# Substitutions in a minibinder against a Lysinibacillus DUF5640 protein

The site on this DUF5640 domain-containing protein from Lysinibacillus poses a problem of mixed chemistry: aromatic rings lie among small polar residues, loop backbone and acidic side chains. A binder must cover the rings while satisfying the polar groups around them. All structures and binding effects described here, however plausible, were predicted rather than measured.

Target sequence: MAATGVVGVMTSAMGAAAATWENYSANVPTFSDYETSTITKTTTGSAYNEVGYIEKDGKLVSWIEDASGSNISSKVSYSTTGRKTMDYTAASTWKDKKVRLNISTSSGTFEDIQTSGEWTPN

Starting binder: SVFAELISLPEQAKILLRLLRDRKNSPAVRAAIRRALRRIFRQLRALLKANASNPEVAEYVKLLIAAQRAYRREAAKDGDDDDDDDFDFDV

Backbone model:
């Protein structure tokens, strides 16, 4: 779009910092995944999962998939709240494409885990 | 031991189900994974039945049911190749 100079670009980057985040409240199954809806990646940056709550200090793994279900980012393992970074293998390829967050329980976890937070494909 | 198998078989199923959900694997690889999962479910069911009187074993029945349900969902995505085999072992 015709952003004149830096302001338009900074607004888009600031918009990405302020904008495309989606809340999730998930029951993560033992033998399957929780998948969010897809949302559009607007920058070439890494994705974030801002974990707000994890039931039972459960051990979880999150990553980004494309709309067809293929893994397109690193997987991050965690058992704590806070921001988790998922680096795309080829981040610029996914700019302006729809992607989704995927969450699974870690190896050795054999119960469903409730978790909530927000995420962004960035 | 019984508990070593009760821990390892569900973990093997979990790993194989994760691989089955990855649609990048070839149809031949996917078929091999499905066969391995059916073998694991057979082994786990037999182990649970043989030890049904042990209350510590009973909670693993829920794991078998959940894993078989997840398997049926994935096998259905692959078409009819495995449908008849899915009904060999009701829980």
């Amino acid at each position: 779009m015709a952003a004149t100079g830096v302001v338009g670009v900074m607004t888009s980057a600031m918009g990405a910092a302020a904008a495309t985040w989606e809340n999730y409240s998930a029951n993560v199954p033992t033998f399957s995944d929780y998948e969010t809806s897809t949302i559009t990646k607007t920058t070439t940056g890494s994705a974030y999962n801002e974990v707000g709550y994890i039931e039972k200090d459960g051990k979880l793994v999150s990553w980004i998939e494309d709309a067809s279900g293929s893994n397109i980012s690193s997987k991050v393992s965690y058992s704590t709240t806070g921001r988790k970074t998922m680096d795309y293998t080829a981040a610029s390829t996914w700019k302006d494409k729809k992607v989704r967050l995927n969450i699974s329980t870690s190896s050795g976890t054999f119960e469903d885990i409730q978790t909530s937070g927000e995420w962004t494909p960035n | 031991s019984v508990f070593a198998e009760l821990i390892s078989l569900p973990e093997q199923a979990k790993i194989l189900l994760r691989l089955l959900r990855d649609r990048k694997n070839s149809p031949a690889v996917r078929a091999a994974i499905r066969r391995a999962l059916r073998r694991i479910f057979r082994q786990l069911r037999a182990l649970l039945k043989a030890n049904a009187s042990n209350p510590e074993v009973a909670e693993y029945v829920k794991l078998l049911i959940a894993a078989q349900r997840a398997y049926r969902r994935e096998a259905a995505k692959d078409g009819d190749d495995d449908d008849d085999d899915d009904f060999d072992f009701d829980v």

In the 91-residue starting binder, helix 1 ran along the target loops, and L63, A66, A67 and A70 of helix 3 rested against target F31. Each variant was made from, and compared with, the best design so far, called the incumbent. Substituted residues are always the binder's.

## K14->N and R18->T

Upon K14->N and R18->T in helix 1, the complex was predicted to form far less readily, and no reliable pose emerged. K14 had hydrogen-bonded to the backbone of target T30, T105 and T109, and R18 to that of T105. The shorter replacements probably could not reach these partners, although their effects were not separated.

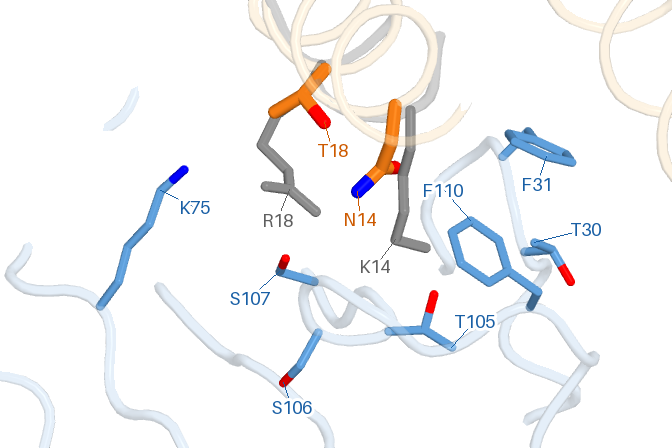
K14->N and R18->T overlaid on the earlier pose near target T30, F31 and T105, with old side chains gray, new ones orange and target residues blue. Throughout, dashed lines are the polar contacts of just the one model drawn; a bond that most other predictions lack is treated as absent in the text.

## K14->I and L63->M

If K14->I and L63->M were made, binding would probably be severely compromised. The model found no dependable placement. Isoleucine cannot donate lysine's side-chain hydrogen bonds, though replacing L63, which had lain against target F31 and F110, may also have contributed.

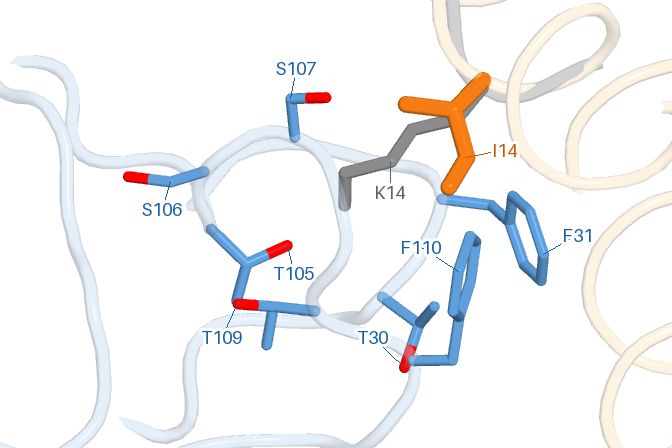
K14->I overlaid on the earlier pose near target T30, T105 and T109.

## P10->V and R18->L

For P10->V with R18->L, both in helix 1, the predicted change in binding was a large increase. Proline had touched only target F110, whereas valine also reached F31. Position 18 traded its hydrogen bond for packing against target S32 and S104. Binder I7 now met target F110, and binder R21 exchanged a bond to the F31 backbone for a hydrogen bond to S32 and a salt bridge to E35.

Better nonpolar coverage and a more regular helix without proline are plausible explanations, but neither substitution was tested alone. This variant became the incumbent.

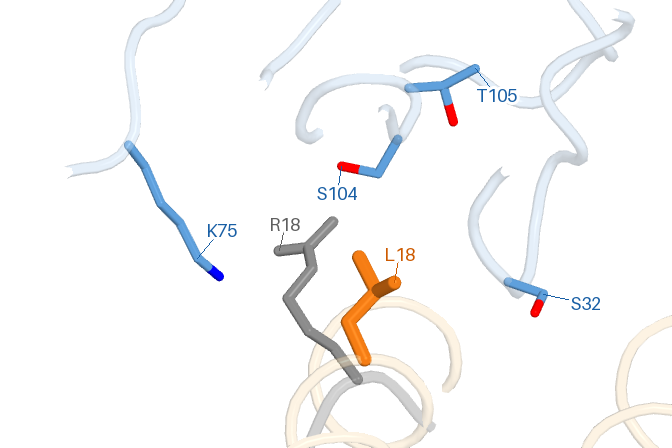
R18->L beside target S32, S104 and T105.

## K14->S

Variant K14->S behaved in the model as a greatly compromised binder, with no trustworthy pose. This substitution isolated the lysine, which had packed against target F31 and F110 while hydrogen-bonding to T105 and the backbone of T30 and T109. Serine is polar but short, suggesting that this position needed both reach and a donor at the tip.

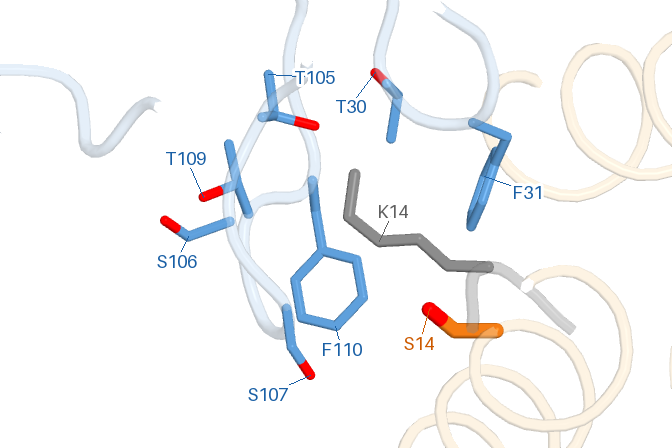
K14->S among target T30, F31, T105 and T109.

## V10->W and D22->Q

Upon V10->W and D22->Q, computed complex formation became much less favorable, and the binder's position was uncertain. V10 had fitted against both target phenylalanines, and D22, in the loop after helix 1, had hydrogen-bonded to target N71. Tryptophan may have crowded the rings, or glutamine may have disturbed the loop.

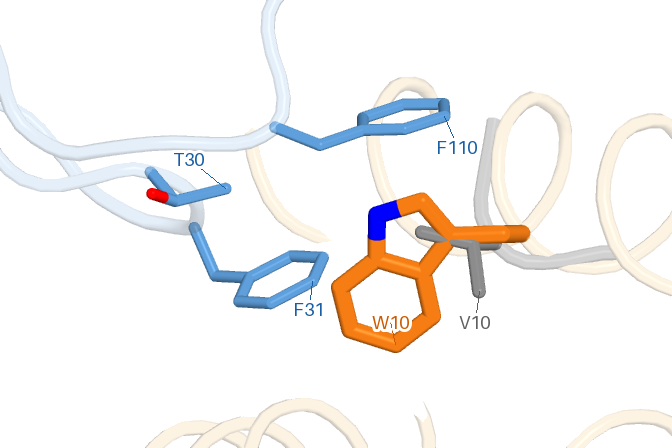
V10->W overlaid on the earlier pose near target F31 and F110.

## K14->I and D22->L

With K14->I and D22->L, binding would probably be much weaker. No credible pose was obtained. Both replacements removed hydrogen-bonding groups, including the one that had engaged target N71. Given the K14->S result, losing the lysine could have sufficed.

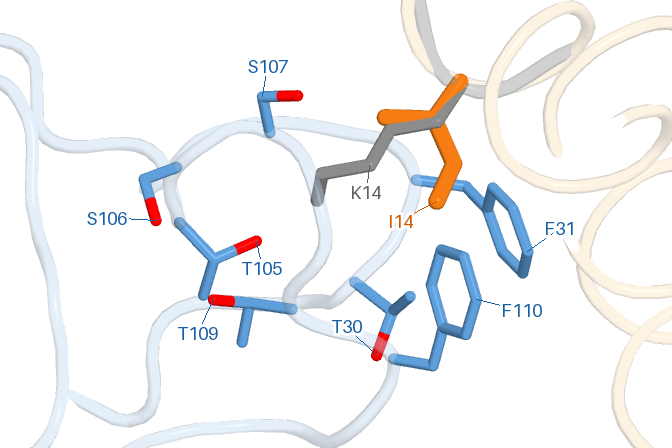
K14->I overlaid on the earlier pose near target F31, T105 and T109.

## E11->F and A66->S

The computed effect of E11->F with A66->S was a decrease in binding. In helix 1, E11 had hydrogen-bonded to target S107 and the G108 backbone, whereas phenylalanine only packed against these residues and F110. S66 still touched target F31, placing a hydroxyl near a nonpolar ring. Either mismatch could have outweighed the new contacts of binder K14 with target S106 and S107.

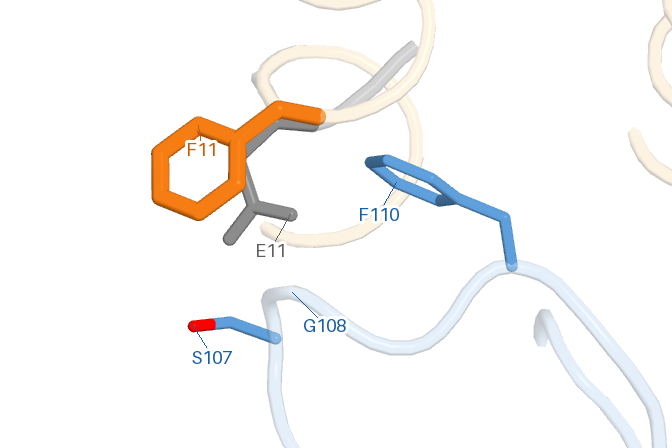
E11->F beside target S107, G108 and F110.

## L18->I

Variant L18->I was modelled as a poorer binder. Leucine had packed against target S32 and S104, but isoleucine merely grazed S107. Binder E11 lost its bond to target G108, and binder R21 its hydrogen bond to S32 and salt bridge to E35. Because these side chains are isomers, shape was the likely cause: isoleucine branches closer to the backbone.

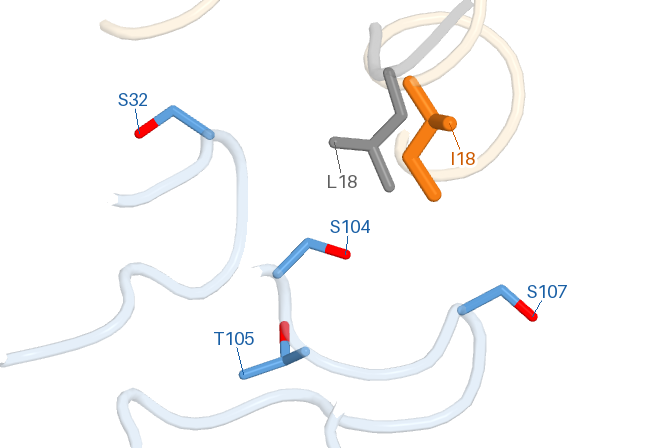
L18->I near target S32, S104 and S107.

## V10->Y

Upon V10->Y, the complex was predicted to form about as readily. Tyrosine kept both contacts with target F31 and F110, while binder I7 lost its contact with F110. A larger residue was therefore tolerated without benefit, so bulk alone did not readily explain the tryptophan variant. V10 was retained.

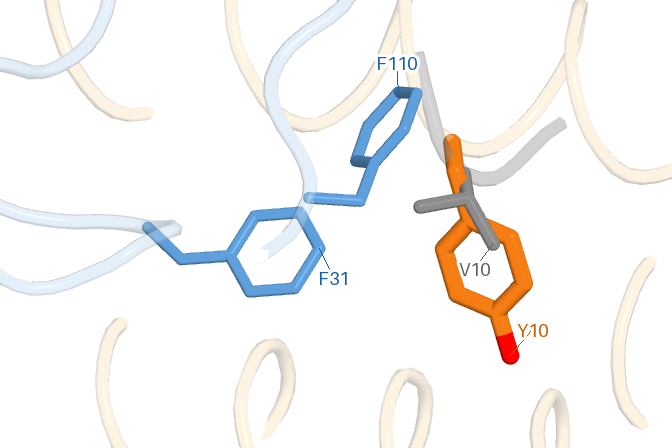
V10->Y against target F31 and F110.

## R21->K

If R21->K were made, binding would probably improve. Arginine, near the end of helix 1, had formed salt bridges with target D33 and E35. Lysine kept both, added a third with E65, and hydrogen-bonded to N102 instead of S32. Binder K14 and D22 also gained bonds to the backbone of target T105 and N71, respectively. The compact ammonium group apparently fitted the acidic cluster better than the broad guanidinium. This variant became the incumbent.

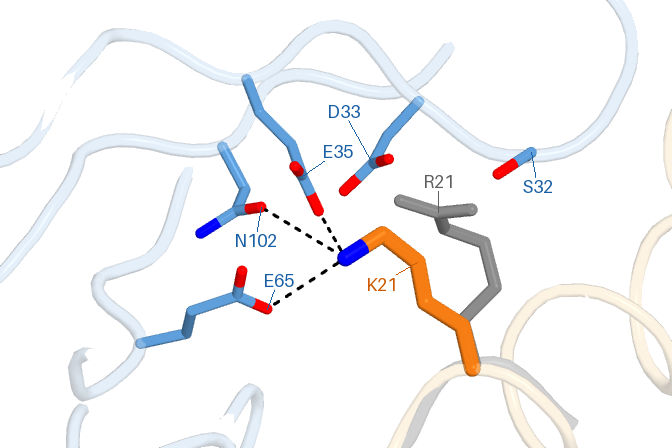
R21->K among target D33, E35, E65 and N102.

## D22->N and R23->K

For the loop substitutions D22->N and R23->K, the prediction was reduced binding. D22 had hydrogen-bonded to target N71, and R23 had made a backbone-to-backbone bond with G69. Their replacements made only glancing contacts. Binder K21 also lost its salt bridge to target E65, and binder K14 its bond to the T105 backbone, suggesting that the disturbance spread into the helix.

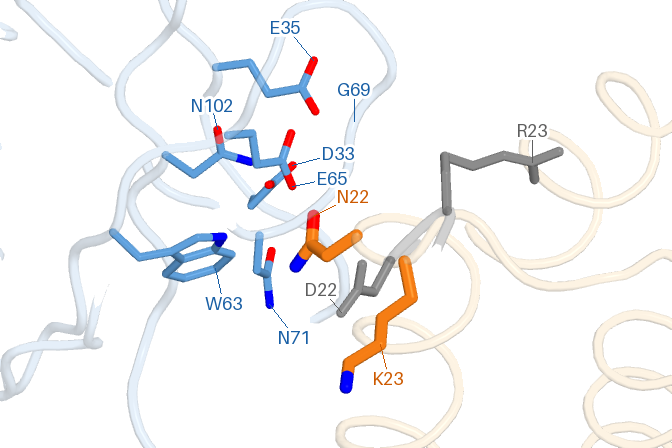
D22->N and R23->K near target E65, G69 and N71.

## K24->I

Variant K24->I behaved as a weaker binder in the calculation. This loop lysine had only brushed target S70 and N71, and isoleucine only brushed S70. The contacts did not explain the decline.

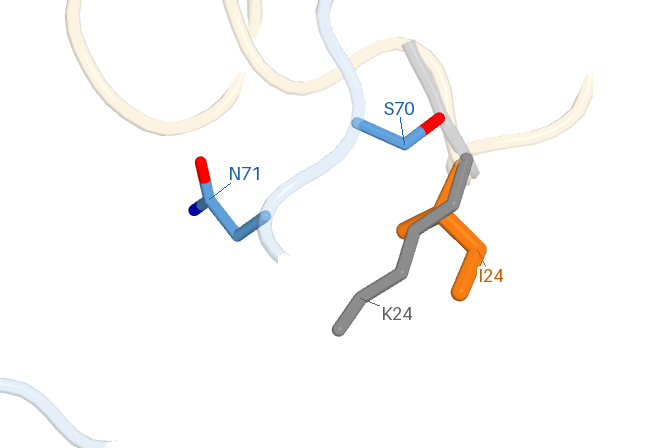
K24->I near target S70 and N71.

## K24->A

Upon K24->A, the modelled complex formed about as readily. Alanine replaced lysine's marginal contacts with a backbone hydrogen bond to target S70. The charge thus appeared dispensable, and isoleucine's penalty may have reflected its branched shape. K24 stayed in the incumbent.

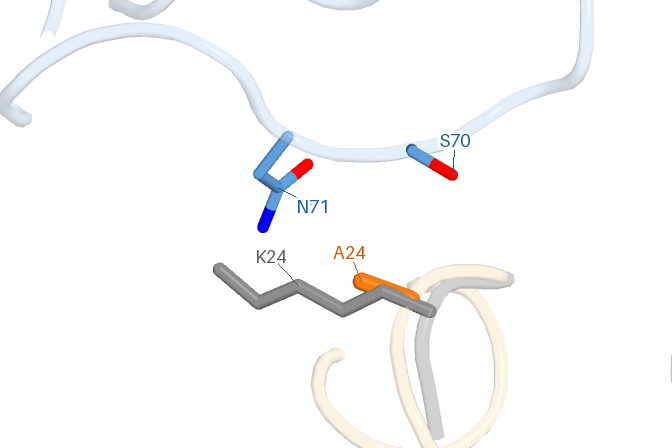
K24->A near target S70 and N71.

## K21->S and R23->L

If K21->S and R23->L were combined, binding would probably be compromised. Serine replaced three salt bridges and the bond to target N102 with a hydrogen bond to D33, and L23 lost hold of target G69. The pose shifted, bringing binder D22 into a salt bridge with target K75 but also near the like-charged D33. Losing the cation plausibly mattered, although it was not isolated.

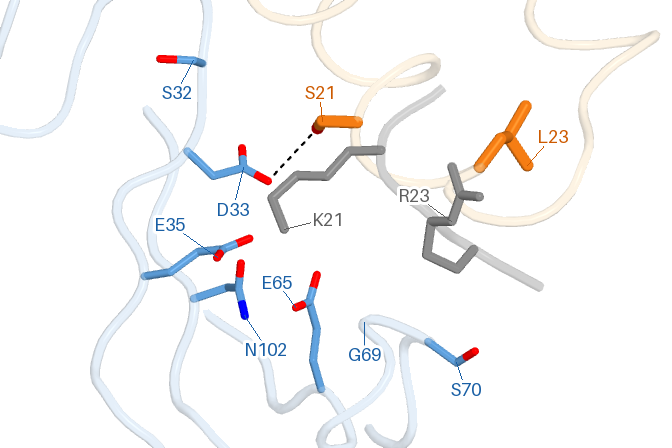
K21->S and R23->L near target D33, E35, E65 and G69.

## D22->N and K24->A

The predicted binding change for D22->N with K24->A was negligible. N22 lost one of aspartate's hydrogen bonds to target N71 but kept the packing and the bond to its backbone, while A24 again bonded to target S70. A negative charge at position 22 appeared unnecessary here. The incumbent was kept.

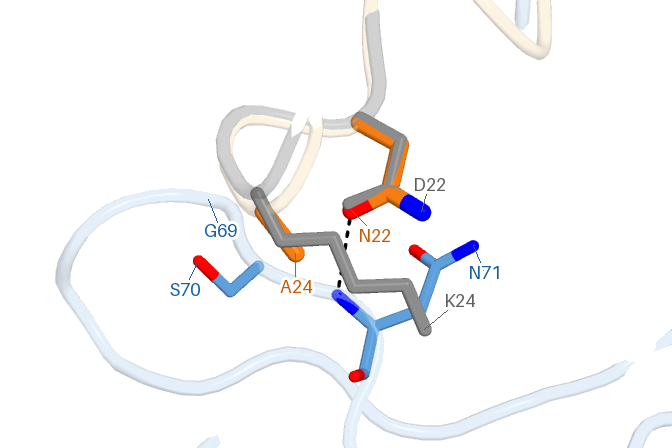
D22->N and K24->A beside target G69, S70 and N71.

## R23->K

Variant R23->K was predicted to be roughly equivalent to the incumbent and was not adopted. Lysine preserved arginine's packing and backbone hydrogen bond with target G69. D22->N and R23->K were thus each tolerated in other variants, and their joint penalty may have arisen from the combination.

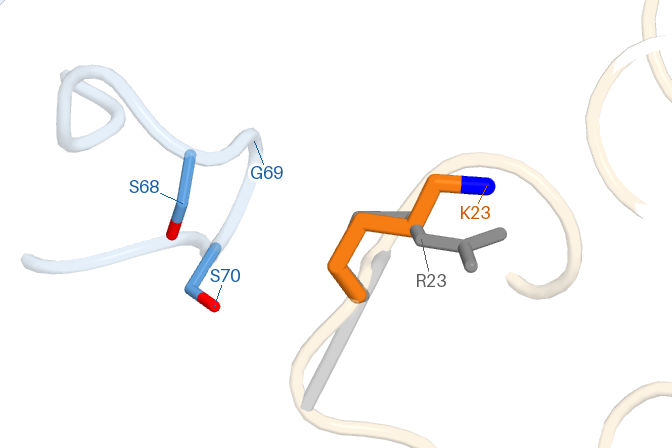
R23->K beside target S68, G69 and S70.

## What the target asks of a binder

The best design carried P10->V, R18->L and R21->K. It had a confidently modelled interface and was predicted to bind far better than the starting design.

Final binder: SVFAELISLVEQAKILLLLLKDRKNSPAVRAAIRRALRRIFRQLRALLKANASNPEVAEYVKLLIAAQRAYRREAAKDGDDDDDDDFDFDV

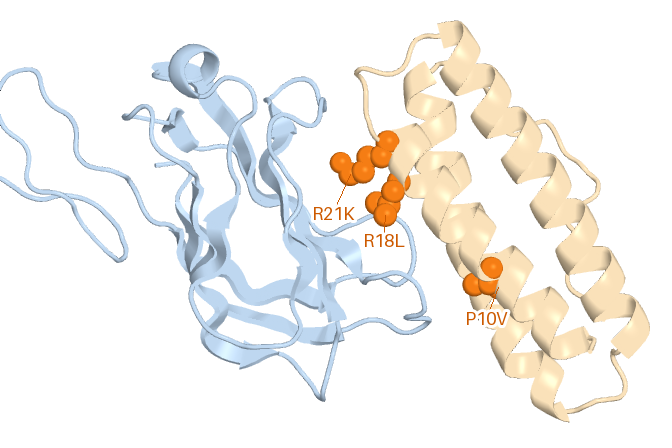
The final complex, with the target pale blue, the binder pale orange and the side chains that differ from the start as orange spheres.

The predictions favored two lysines on binder helix 1: K14, reaching the backbone of target T30, T105 and T109, and K21, joining target D33, E35 and E65. They also favored a nonpolar cover for target F31 and F110, supplied by binder I7, V10, L17, L63, A66 and A67, with tyrosine tolerated at position 10. Leucine suited position 18, against target S32, W63 and S104. Polar contacts from binder E11 to target S107 and G108, and from binder positions 22 and 23 to target N71 and G69, completed the interface.

The predictions argued most strongly against replacing K14, since every variant lacking it lost a reliable pose. They also disfavored isoleucine at positions 18 and 24 and, on the less certain evidence of paired substitutions, tryptophan at 10, phenylalanine at 11, serine at 21 and changing 22 and 23 together.